# Substitutions in an antibody Fv against ribosome-binding factor A

The surface this antibody Fv covered on ribosome-binding factor A, from a Clostridiales bacterium, was an arginine-rich helix and its neighbouring loops, with acidic side chains scattered among the basic ones. All structures and binding effects here were computed, not measured, and may be mistaken.

Target sequence: MSERILRVNSEIQKAISYIIANEIKNPLIKGLITVTKVDTTADLDQCKVYLSIFEEDTKDEVFNQIKHSAGFIRRELARAVDLRKVPFLTFYLDESFAYGSKIDETINKINEDRNN

Starting Fv: VH: EVQLQESGPSLVKPSQTLSLTCSVTGDSITNGEWSWIRKFPGNKLEYMGYIDYDGDTFYHPSLKSRISITRDTSKNQHYLQLSSVTTEDTATYYCANFSGRYWGEGTLVTVSA VL: DIVLTQSPATLSVTPGDSVSLSCRASQSISSRLHWYQQKSHESPRLLIKYASTLLSGIPSRFSGSGSGTDFTLSINSVETEDFGMYFCQQSKDDAETFGGGTKLEIK

Predicted structure:
Amino acid sequence: MSERILRVNSEIQKAISYIIANEIKNPLIKGLITVTKVDTTADLDQCKVYLSIFEEDTKDEVFNQIKHSAGFIRRELARAVDLRKVPFLTFYLDESFAYGSKIDETINKINEDRNN
Amino acid sequence: EVQLQESGPSLVKPSQTLSLTCSVTGDSITNGEWSWIRKFPGNKLEYMGYIDYDGDTFYHPSLKSRISITRDTSKNQHYLQLSSVTTEDTATYYCANFSGRYWGEGTLVTVSA
Amino acid sequence: DIVLTQSPATLSVTPGDSVSLSCRASQSISSRLHWYQQKSHESPRLLIKYASTLLSGIPSRFSGSGSGTDFTLSINSVETEDFGMYFCQQSKDDAETFGGGTKLEIK
């Protein structure tokens, strides 16, 4: 990954994080939402945006609402970043946090069983 | 590298439709969002609306149903139509990208009998 | 519409002076305020976005500050090339508006 694309990804990640936290007007988009990674193609055509959504009971609803806000997010991104071309955005859930939490729960159960 | 140029008639009669073209070079219009802004005599700027990369539009409420913004991706152009003009529509018309970083040179349109 | 009120309407200064231009919003726009310069017979030029972020290529003598309703564009040591009109623009919602402008002119 080139130094240029690493810089582009950093700028986009910061901008999208700010837009989701502060500028989206959709009241269903609430809670702790983290942009964990972005992956922009070298031609600046496409950008994959990976999201971690902390609240498990509303995760799928919040994710779907973010996807429906993609046009708004891209328009705000166009103003926020200093790029020749603003990529189309595709959103994905980042499951790595959820997997880590399942591992922690399993470890805690093993430790509890040992203590008893 | 992105350049914008407005074109169209410099004189339009009251009650007619003002039609302007914005020609974009240096990038495809499908890679951006594009706005129209006008500057009245007396240096007042008015944001008119935009067309996004999907072709969805926003029109400023002050212009209601008089405004239409369209595009032709094969010509790399987008267009402004403003219907039922009056002398109060006399202004310099600019096209710009949505962020305001790139502007056309502007074109003066006079509405007069 | 969100009304942006710029003051003063005209500011007459000598090159080398430091100046501040005011833009006041009729309601909170958080930091969604952008500053433009327009010289005679030229198109607007974006100087500052989001109240305080200076665009690439704009001289560092320009700076912006503020949030909510009160915003300031500052020019430290005005140069002769800085004379012209200055406009603020809000992007709180899609119904964007501009301020009435401040004319910066040579004394």

Antibody residues are labelled HC (heavy chain) or LC (light chain) and numbered sequentially along each chain; unlabelled residues are the target's. Initially, the HC surrounded Arg74 and Arg75, while the LC gathered around Arg79. Each design was built on and compared with the reference, the best design up to that point.

## HC Y53F + LC K92M

HC Y53F + LC K92M made for a worse predicted binder. HC Tyr53, in CDR-H2, had rested against Arg74 and Phe88, while LC Lys92, in CDR-L3, had only grazed Lys25. The variant could not be placed reliably, so the contacts offered no explanation.

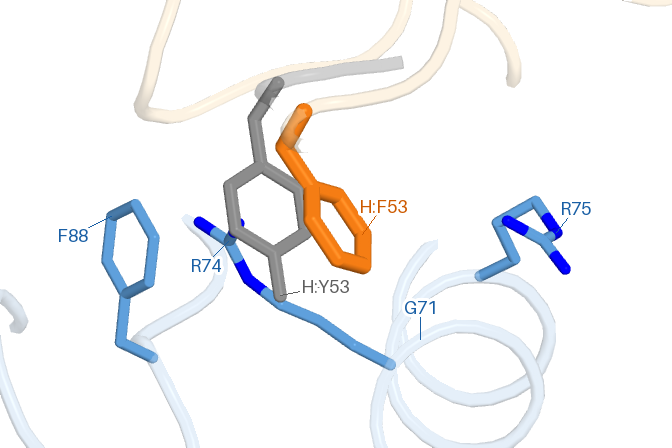
HC Y53F near Arg74, Arg75 and Phe88, with the old side chain gray, the new one orange and target residues blue. In every panel, a dashed line is a polar contact in that particular model; the text counts only contacts that most of the models share.

## HC T30R + HC E33A

The HC T30R + HC E33A variant was predicted to associate more readily, and became the reference. In CDR-H1, HC Ala33 gave up the glutamate's salt bridge to Arg74 but still lay against Arg75. HC Arg30 brushed Arg74, where threonine had brushed Phe88.

HC Asp52 and HC Tyr53 now also packed against Arg75, although HC Tyr53 left Phe88 and HC Asn31 lost its backbone hydrogen bond to Arg74. Closer packing around Arg75 may have outweighed these losses.

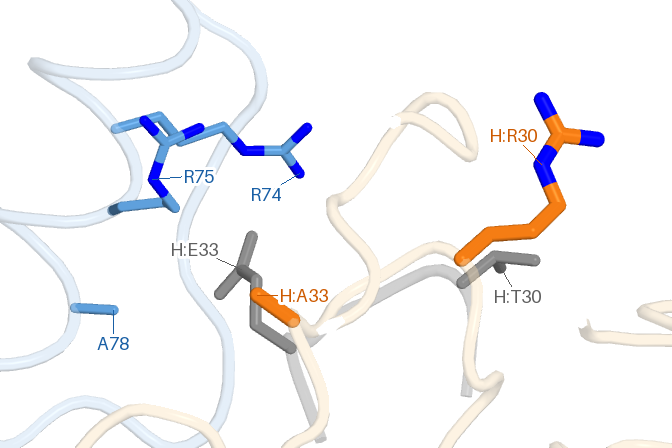
HC T30R and HC E33A beside Arg74, Arg75 and Ala78.

## HC G32D + HC Y53F

Introducing HC G32D + HC Y53F gave a large improvement in predicted binding, and both were carried forward. HC Asp32 lightly touched Ala78, where the CDR-H1 glycine had made no stable contact. HC Phe53 stayed against Arg74 and Arg75 and also reached Val86, a suitably nonpolar partner. Since HC Y53F had also appeared in a weaker design, its value may have depended on its surroundings, or HC Asp32 may have supplied the gain.

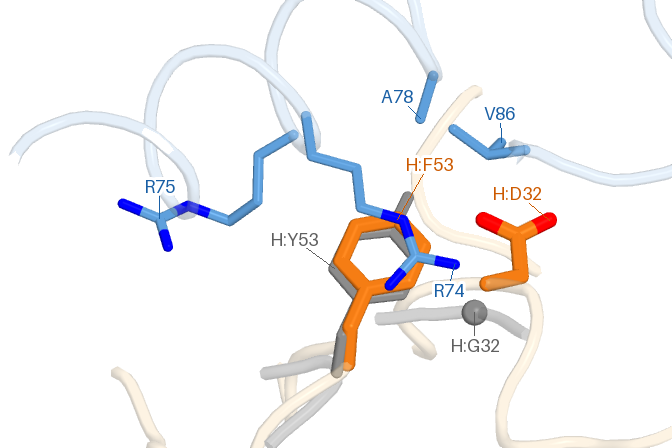
HC G32D and HC Y53F with Arg74, Arg75, Ala78 and Val86.

## HC R30M + HC R101L + LC K49W

In predicted binding, HC R30M + HC R101L + LC K49W was a long step backward. HC Arg30 had been marginal to the interface. HC Arg101 in CDR-H3 and the framework residue LC Lys49 had both paired with Asp82, and the lysine had also hydrogen-bonded to the backbone of Arg79 and Ala80. No trustworthy complex emerged, leaving lost charge and the bulk of tryptophan as possible, unseparated causes.

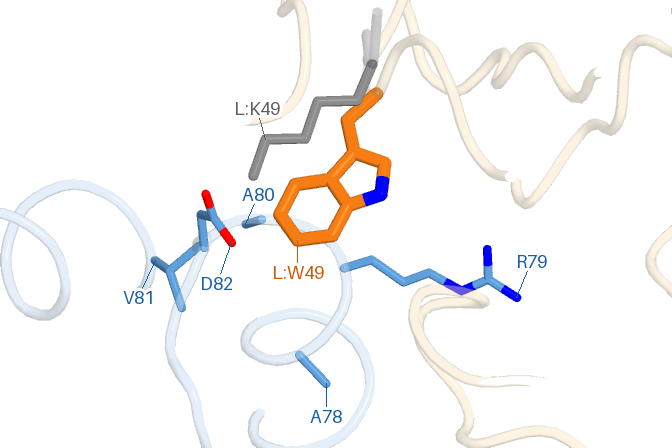
LC K49W beside the target stretch from Ala78 to Asp82.

## HC N31Y

When HC N31Y was introduced, predicted binding improved, giving a new reference. The CDR-H1 asparagine had simply leaned on Lys85. Tyrosine kept that contact, packed against and hydrogen-bonded to Asp45, and made a backbone-to-backbone hydrogen bond with Val86. HC Asp27 also gained a salt bridge to Arg84. A broad ring with a polar tip seemed well suited to spanning these loops.

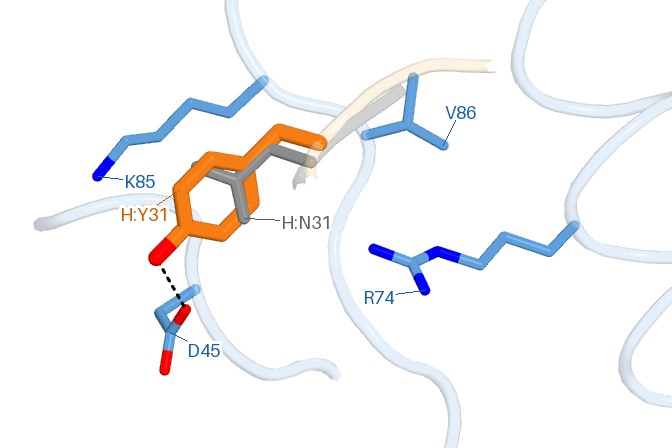
HC N31Y among Asp45, Arg74, Lys85 and Val86.

## HC Y31F + HC F98V + LC K92R

HC Y31F + HC F98V + LC K92R made for a much worse binder in the prediction. HC Phe31 preserved the tyrosine's contacts except the hydrogen bond to Asp45. In CDR-H3, HC Val98 lost the phenylalanine's packing on Arg75, although its backbone hydrogen-bonded to Arg79, as did LC His34. LC Arg92 merely grazed Lys25, like the lysine. Either missing ring or missing hydroxyl could have been costly.

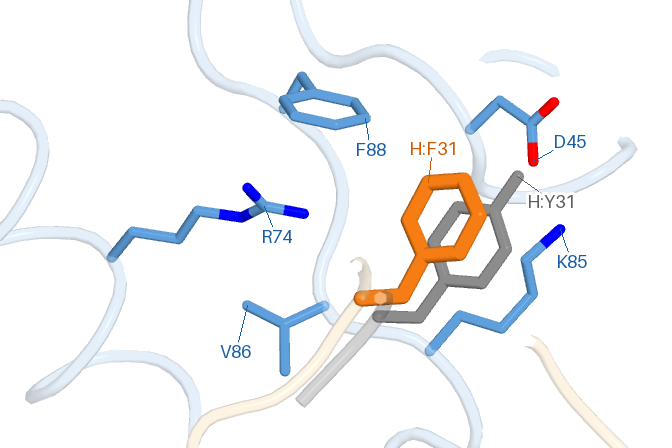
HC Y31F with Asp45, Lys85, Val86 and nearby target residues.

## HC D27Y + HC Y31K

The HC D27Y + HC Y31K variant was expected to associate less readily than the reference. HC Tyr27, in CDR-H1, traded the Arg84 salt bridge for packing on Lys85 and a hydrogen bond to the Val86 backbone. HC Lys31 only skimmed Asp45, Arg74 and Val86, and HC Asp52 stopped packing against Arg75. The flexible lysine probably could not stand in for the ring.

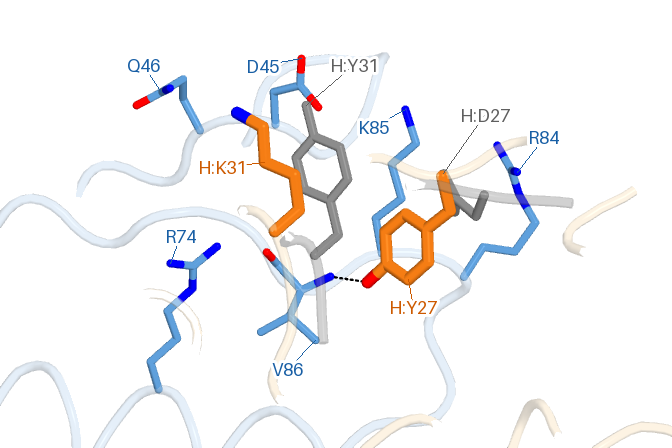
HC D27Y and HC Y31K near Asp45, Arg84, Lys85 and Val86.

## HC Y31R

Introducing HC Y31R produced a steep decline in predicted binding. Arginine formed a salt bridge with Asp45 and hydrogen bonds to the Leu44 and Val86 backbones, but brought positive charge close to Arg74 and Lys85. Meanwhile HC Asp27 lost its Arg84 bridge, HC Asp52 its packing on Arg75, and HC Phe53 its contact with Val86. Repulsion and disturbed neighbours apparently cost more than the new ion pair returned.

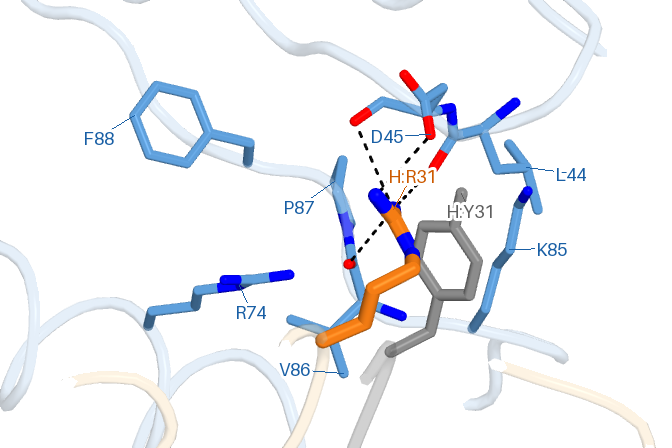
HC Y31R among Leu44, Asp45, Arg74, Lys85 and Val86.

## LC Y50P

For predicted binding, LC Y50P was a major step backward. The CDR-L2 tyrosine had lain against Arg79 and Ala80, and the proline variant found no dependable binding position. Losing the aromatic surface was a likely cause, though proline may also have distorted the loop.

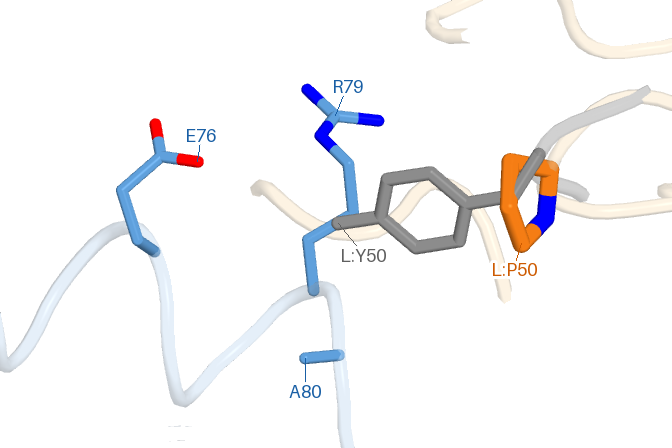
LC Y50P, overlaid on the earlier design's pose, near Glu76, Arg79 and Ala80.

## HC Y31P + HC D52Y + LC K49I

When HC Y31P + HC D52Y + LC K49I was introduced, predicted binding fell sharply. The substitutions removed the ring between Asp45 and Lys85, the CDR-H2 carboxylate paired with Arg75, and the lysine paired with Asp82. With no reliable model of the complex, the loss could not be apportioned.

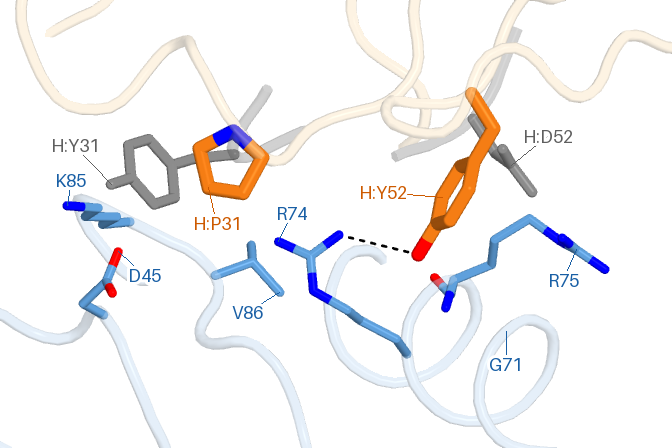
HC Y31P and HC D52Y near Asp45, Arg75, Lys85 and Val86.

## LC S91T

LC S91T made for an essentially unchanged predicted binder, and was not kept. The CDR-L3 serine had hardly reached Arg79; threonine packed against it, and so did HC Phe98. There was apparently room for a methyl group, but little to earn from it.

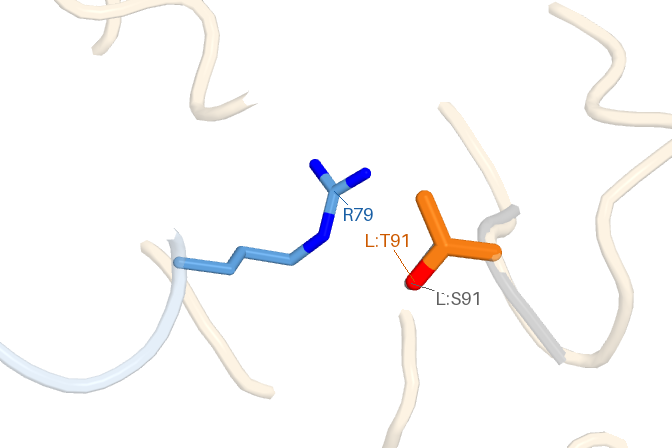
LC S91T beside Arg79.

## HC F98M + LC R32K

The HC F98M + LC R32K variant was predicted to associate far less readily. HC Met98 kept the packing on Arg75 and added contact with Ala78 and a backbone hydrogen bond to Arg79. In CDR-L1, LC Lys32 retained the salt bridges to Glu23 and Glu76 without the arginine's close approach to the like-charged Arg79. Nothing in these contacts accounted for the loss.

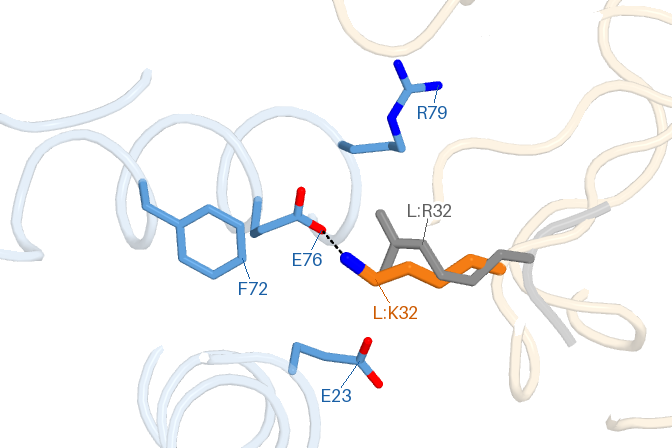
LC R32K among Glu23, Phe72, Glu76 and Arg79.

## LC R32K + LC S91T + LC E96F

Introducing LC R32K + LC S91T + LC E96F brought a large predicted decline. LC Lys32 again paired with Glu23 and Glu76, and LC Thr91 again packed against Arg79. In CDR-L3, LC Phe96 replaced the glutamate's salt bridge to Arg79 with a glancing contact. That lost bridge was the obvious suspect, but LC R32K had now featured in two poor designs and could not be cleared.

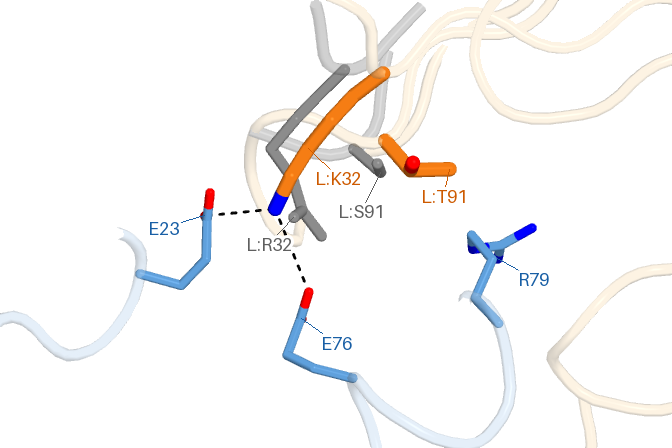
LC R32K and LC S91T with Glu23, Glu76 and Arg79.

## HC Y31F + LC Y50D

In terms of predicted binding, HC Y31F + LC Y50D fell far behind the reference. HC Phe31 again lacked the hydrogen bond to Asp45. LC Asp50 lost Ala80 and scarcely reached Arg79, forming no salt bridge despite its complementary charge. LC Ser91 packed against Arg79, but this evidently did not compensate for replacing both tyrosines.

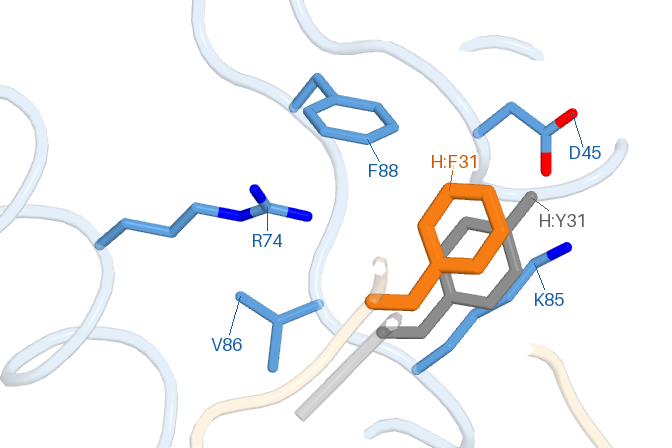
HC Y31F beside Asp45, Arg74, Lys85, Val86 and Phe88.

## HC G26Q + HC D27V + HC Y102H

When HC G26Q + HC D27V + HC Y102H was introduced, predicted binding improved, and this became the reference. In CDR-H1, HC Gln26 lost the glycine's faint contact with Arg84, and HC Val27 exchanged the Arg84 salt bridge for light contact with Arg84 and Lys85. HC position 102, in CDR-H3, had no stable target contact before or after. The contacts left the gain unexplained, but the Arg84 bridge was evidently dispensable here.

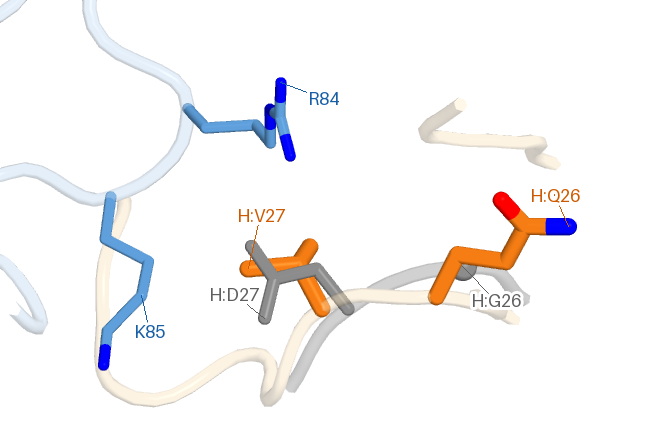
HC G26Q and HC D27V near Arg84 and Lys85.

## HC Y50F + LC Y50Q

HC Y50F + LC Y50Q made for a weaker predicted binder. In CDR-H2, HC Phe50 still lay against Arg75 but could no longer hydrogen-bond to it. LC Gln50 left Ala80 and only brushed Arg79. HC Phe98, LC His34 and LC Ser91 picked up contacts with Arg79, apparently too little to offset the lost hydroxyl and ring.

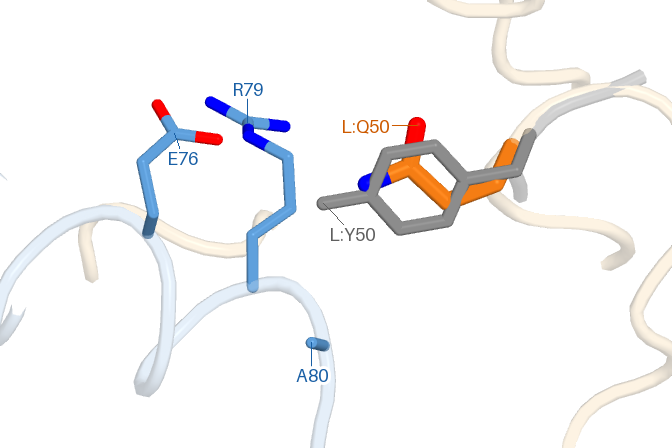
LC Y50Q beside Glu76, Arg79 and Ala80.

## HC Y31S + HC D32I + LC S91Y

The HC Y31S + HC D32I + LC S91Y variant was expected to associate much less readily. Serine removed the ring spanning Asp45 and Lys85, isoleucine replaced an aspartate lying lightly against Ala78 and Val86, and tyrosine added bulk beside Arg79. Any of these might have mattered, and the modelled complex was too uncertain to say which.

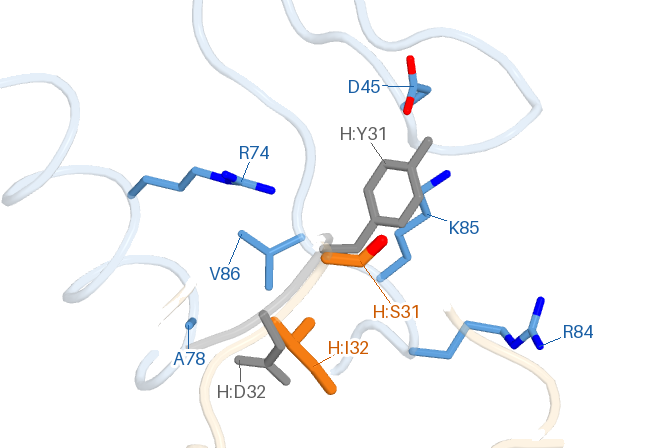
HC Y31S and HC D32I near Asp45, Ala78, Lys85 and Val86.

## LC K49L

Introducing LC K49L gave no real shift in predicted binding, and the reference stood. Leucine packed against Arg79 in place of the lysine's hydrogen bonds to the Arg79 and Ala80 backbone and its salt bridge to Asp82. HC Arg101 lost its Asp82 bridge too. Nonpolar packing could apparently replace this polar network, so lost pairing with Asp82 was unlikely by itself to explain the earlier declines involving LC Lys49.

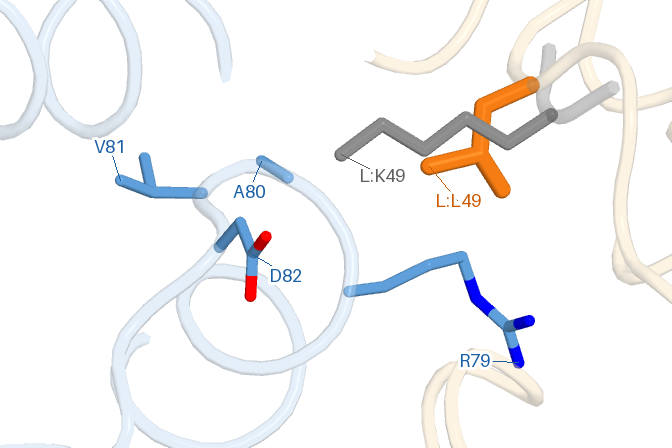
LC K49L beside Arg79, Ala80, Val81 and Asp82.

## The resulting Fv

The best design carried HC G26Q + HC D27V + HC T30R + HC N31Y + HC G32D + HC E33A + HC Y53F + HC Y102H, with the LC unchanged. It was predicted to bind far better than the starting Fv, through a confidently modelled interface.

Final sequence: VH: EVQLQESGPSLVKPSQTLSLTCSVTQVSIRYDAWSWIRKFPGNKLEYMGYIDFDGDTFYHPSLKSRISITRDTSKNQHYLQLSSVTTEDTATYYCANFSGRHWGEGTLVTVSA VL: DIVLTQSPATLSVTPGDSVSLSCRASQSISSRLHWYQQKSHESPRLLIKYASTLLSGIPSRFSGSGSGTDFTLSINSVETEDFGMYFCQQSKDDAETFGGGTKLEIK

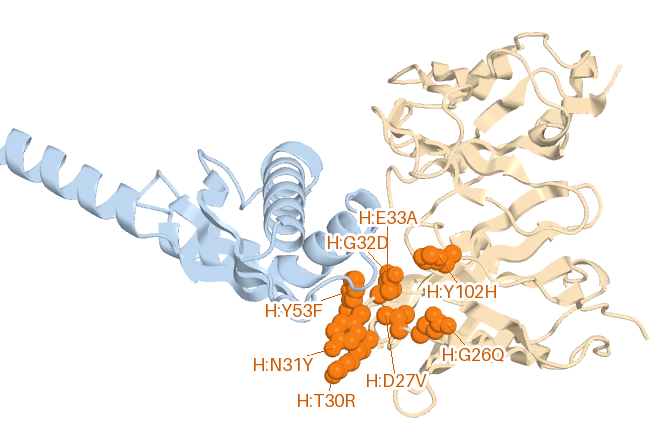
The whole final complex, with the target pale blue, the Fv pale orange and side chains differing from the start as orange spheres.

## What the target wanted from a binder

The predictions favored aromatic rings laid against the target's long basic side chains, with well-placed polar partners alongside. The clearest case was tyrosine at HC 31, between Asp45 and Lys85, with a hydroxyl for Asp45. LC Tyr50 over Arg79 and Ala80 was similar: every design replacing either tyrosine fared worse.

Around Arg74 and Arg75, the favored arrangement combined HC Tyr50, HC Phe53 and HC Phe98 with the carboxylate of HC Asp52, next to HC Asp32 and a small HC Ala33. On the LC, it kept Glu96 facing Arg79 and LC Arg32 facing Glu23 and Glu76. These preferences were less certain, because the residues were only ever changed in combination.

The predictions argued against positive charge at HC 31, proline at LC 50, and trading interface rings for smaller or more flexible side chains. They tolerated leucine at LC 49 and threonine at LC 91, and did not require salt bridges to Asp82 or Arg84. On this crowded, charged surface, an extra ion pair did not guarantee better predicted binding, and preserving the surrounding packing appeared to matter more.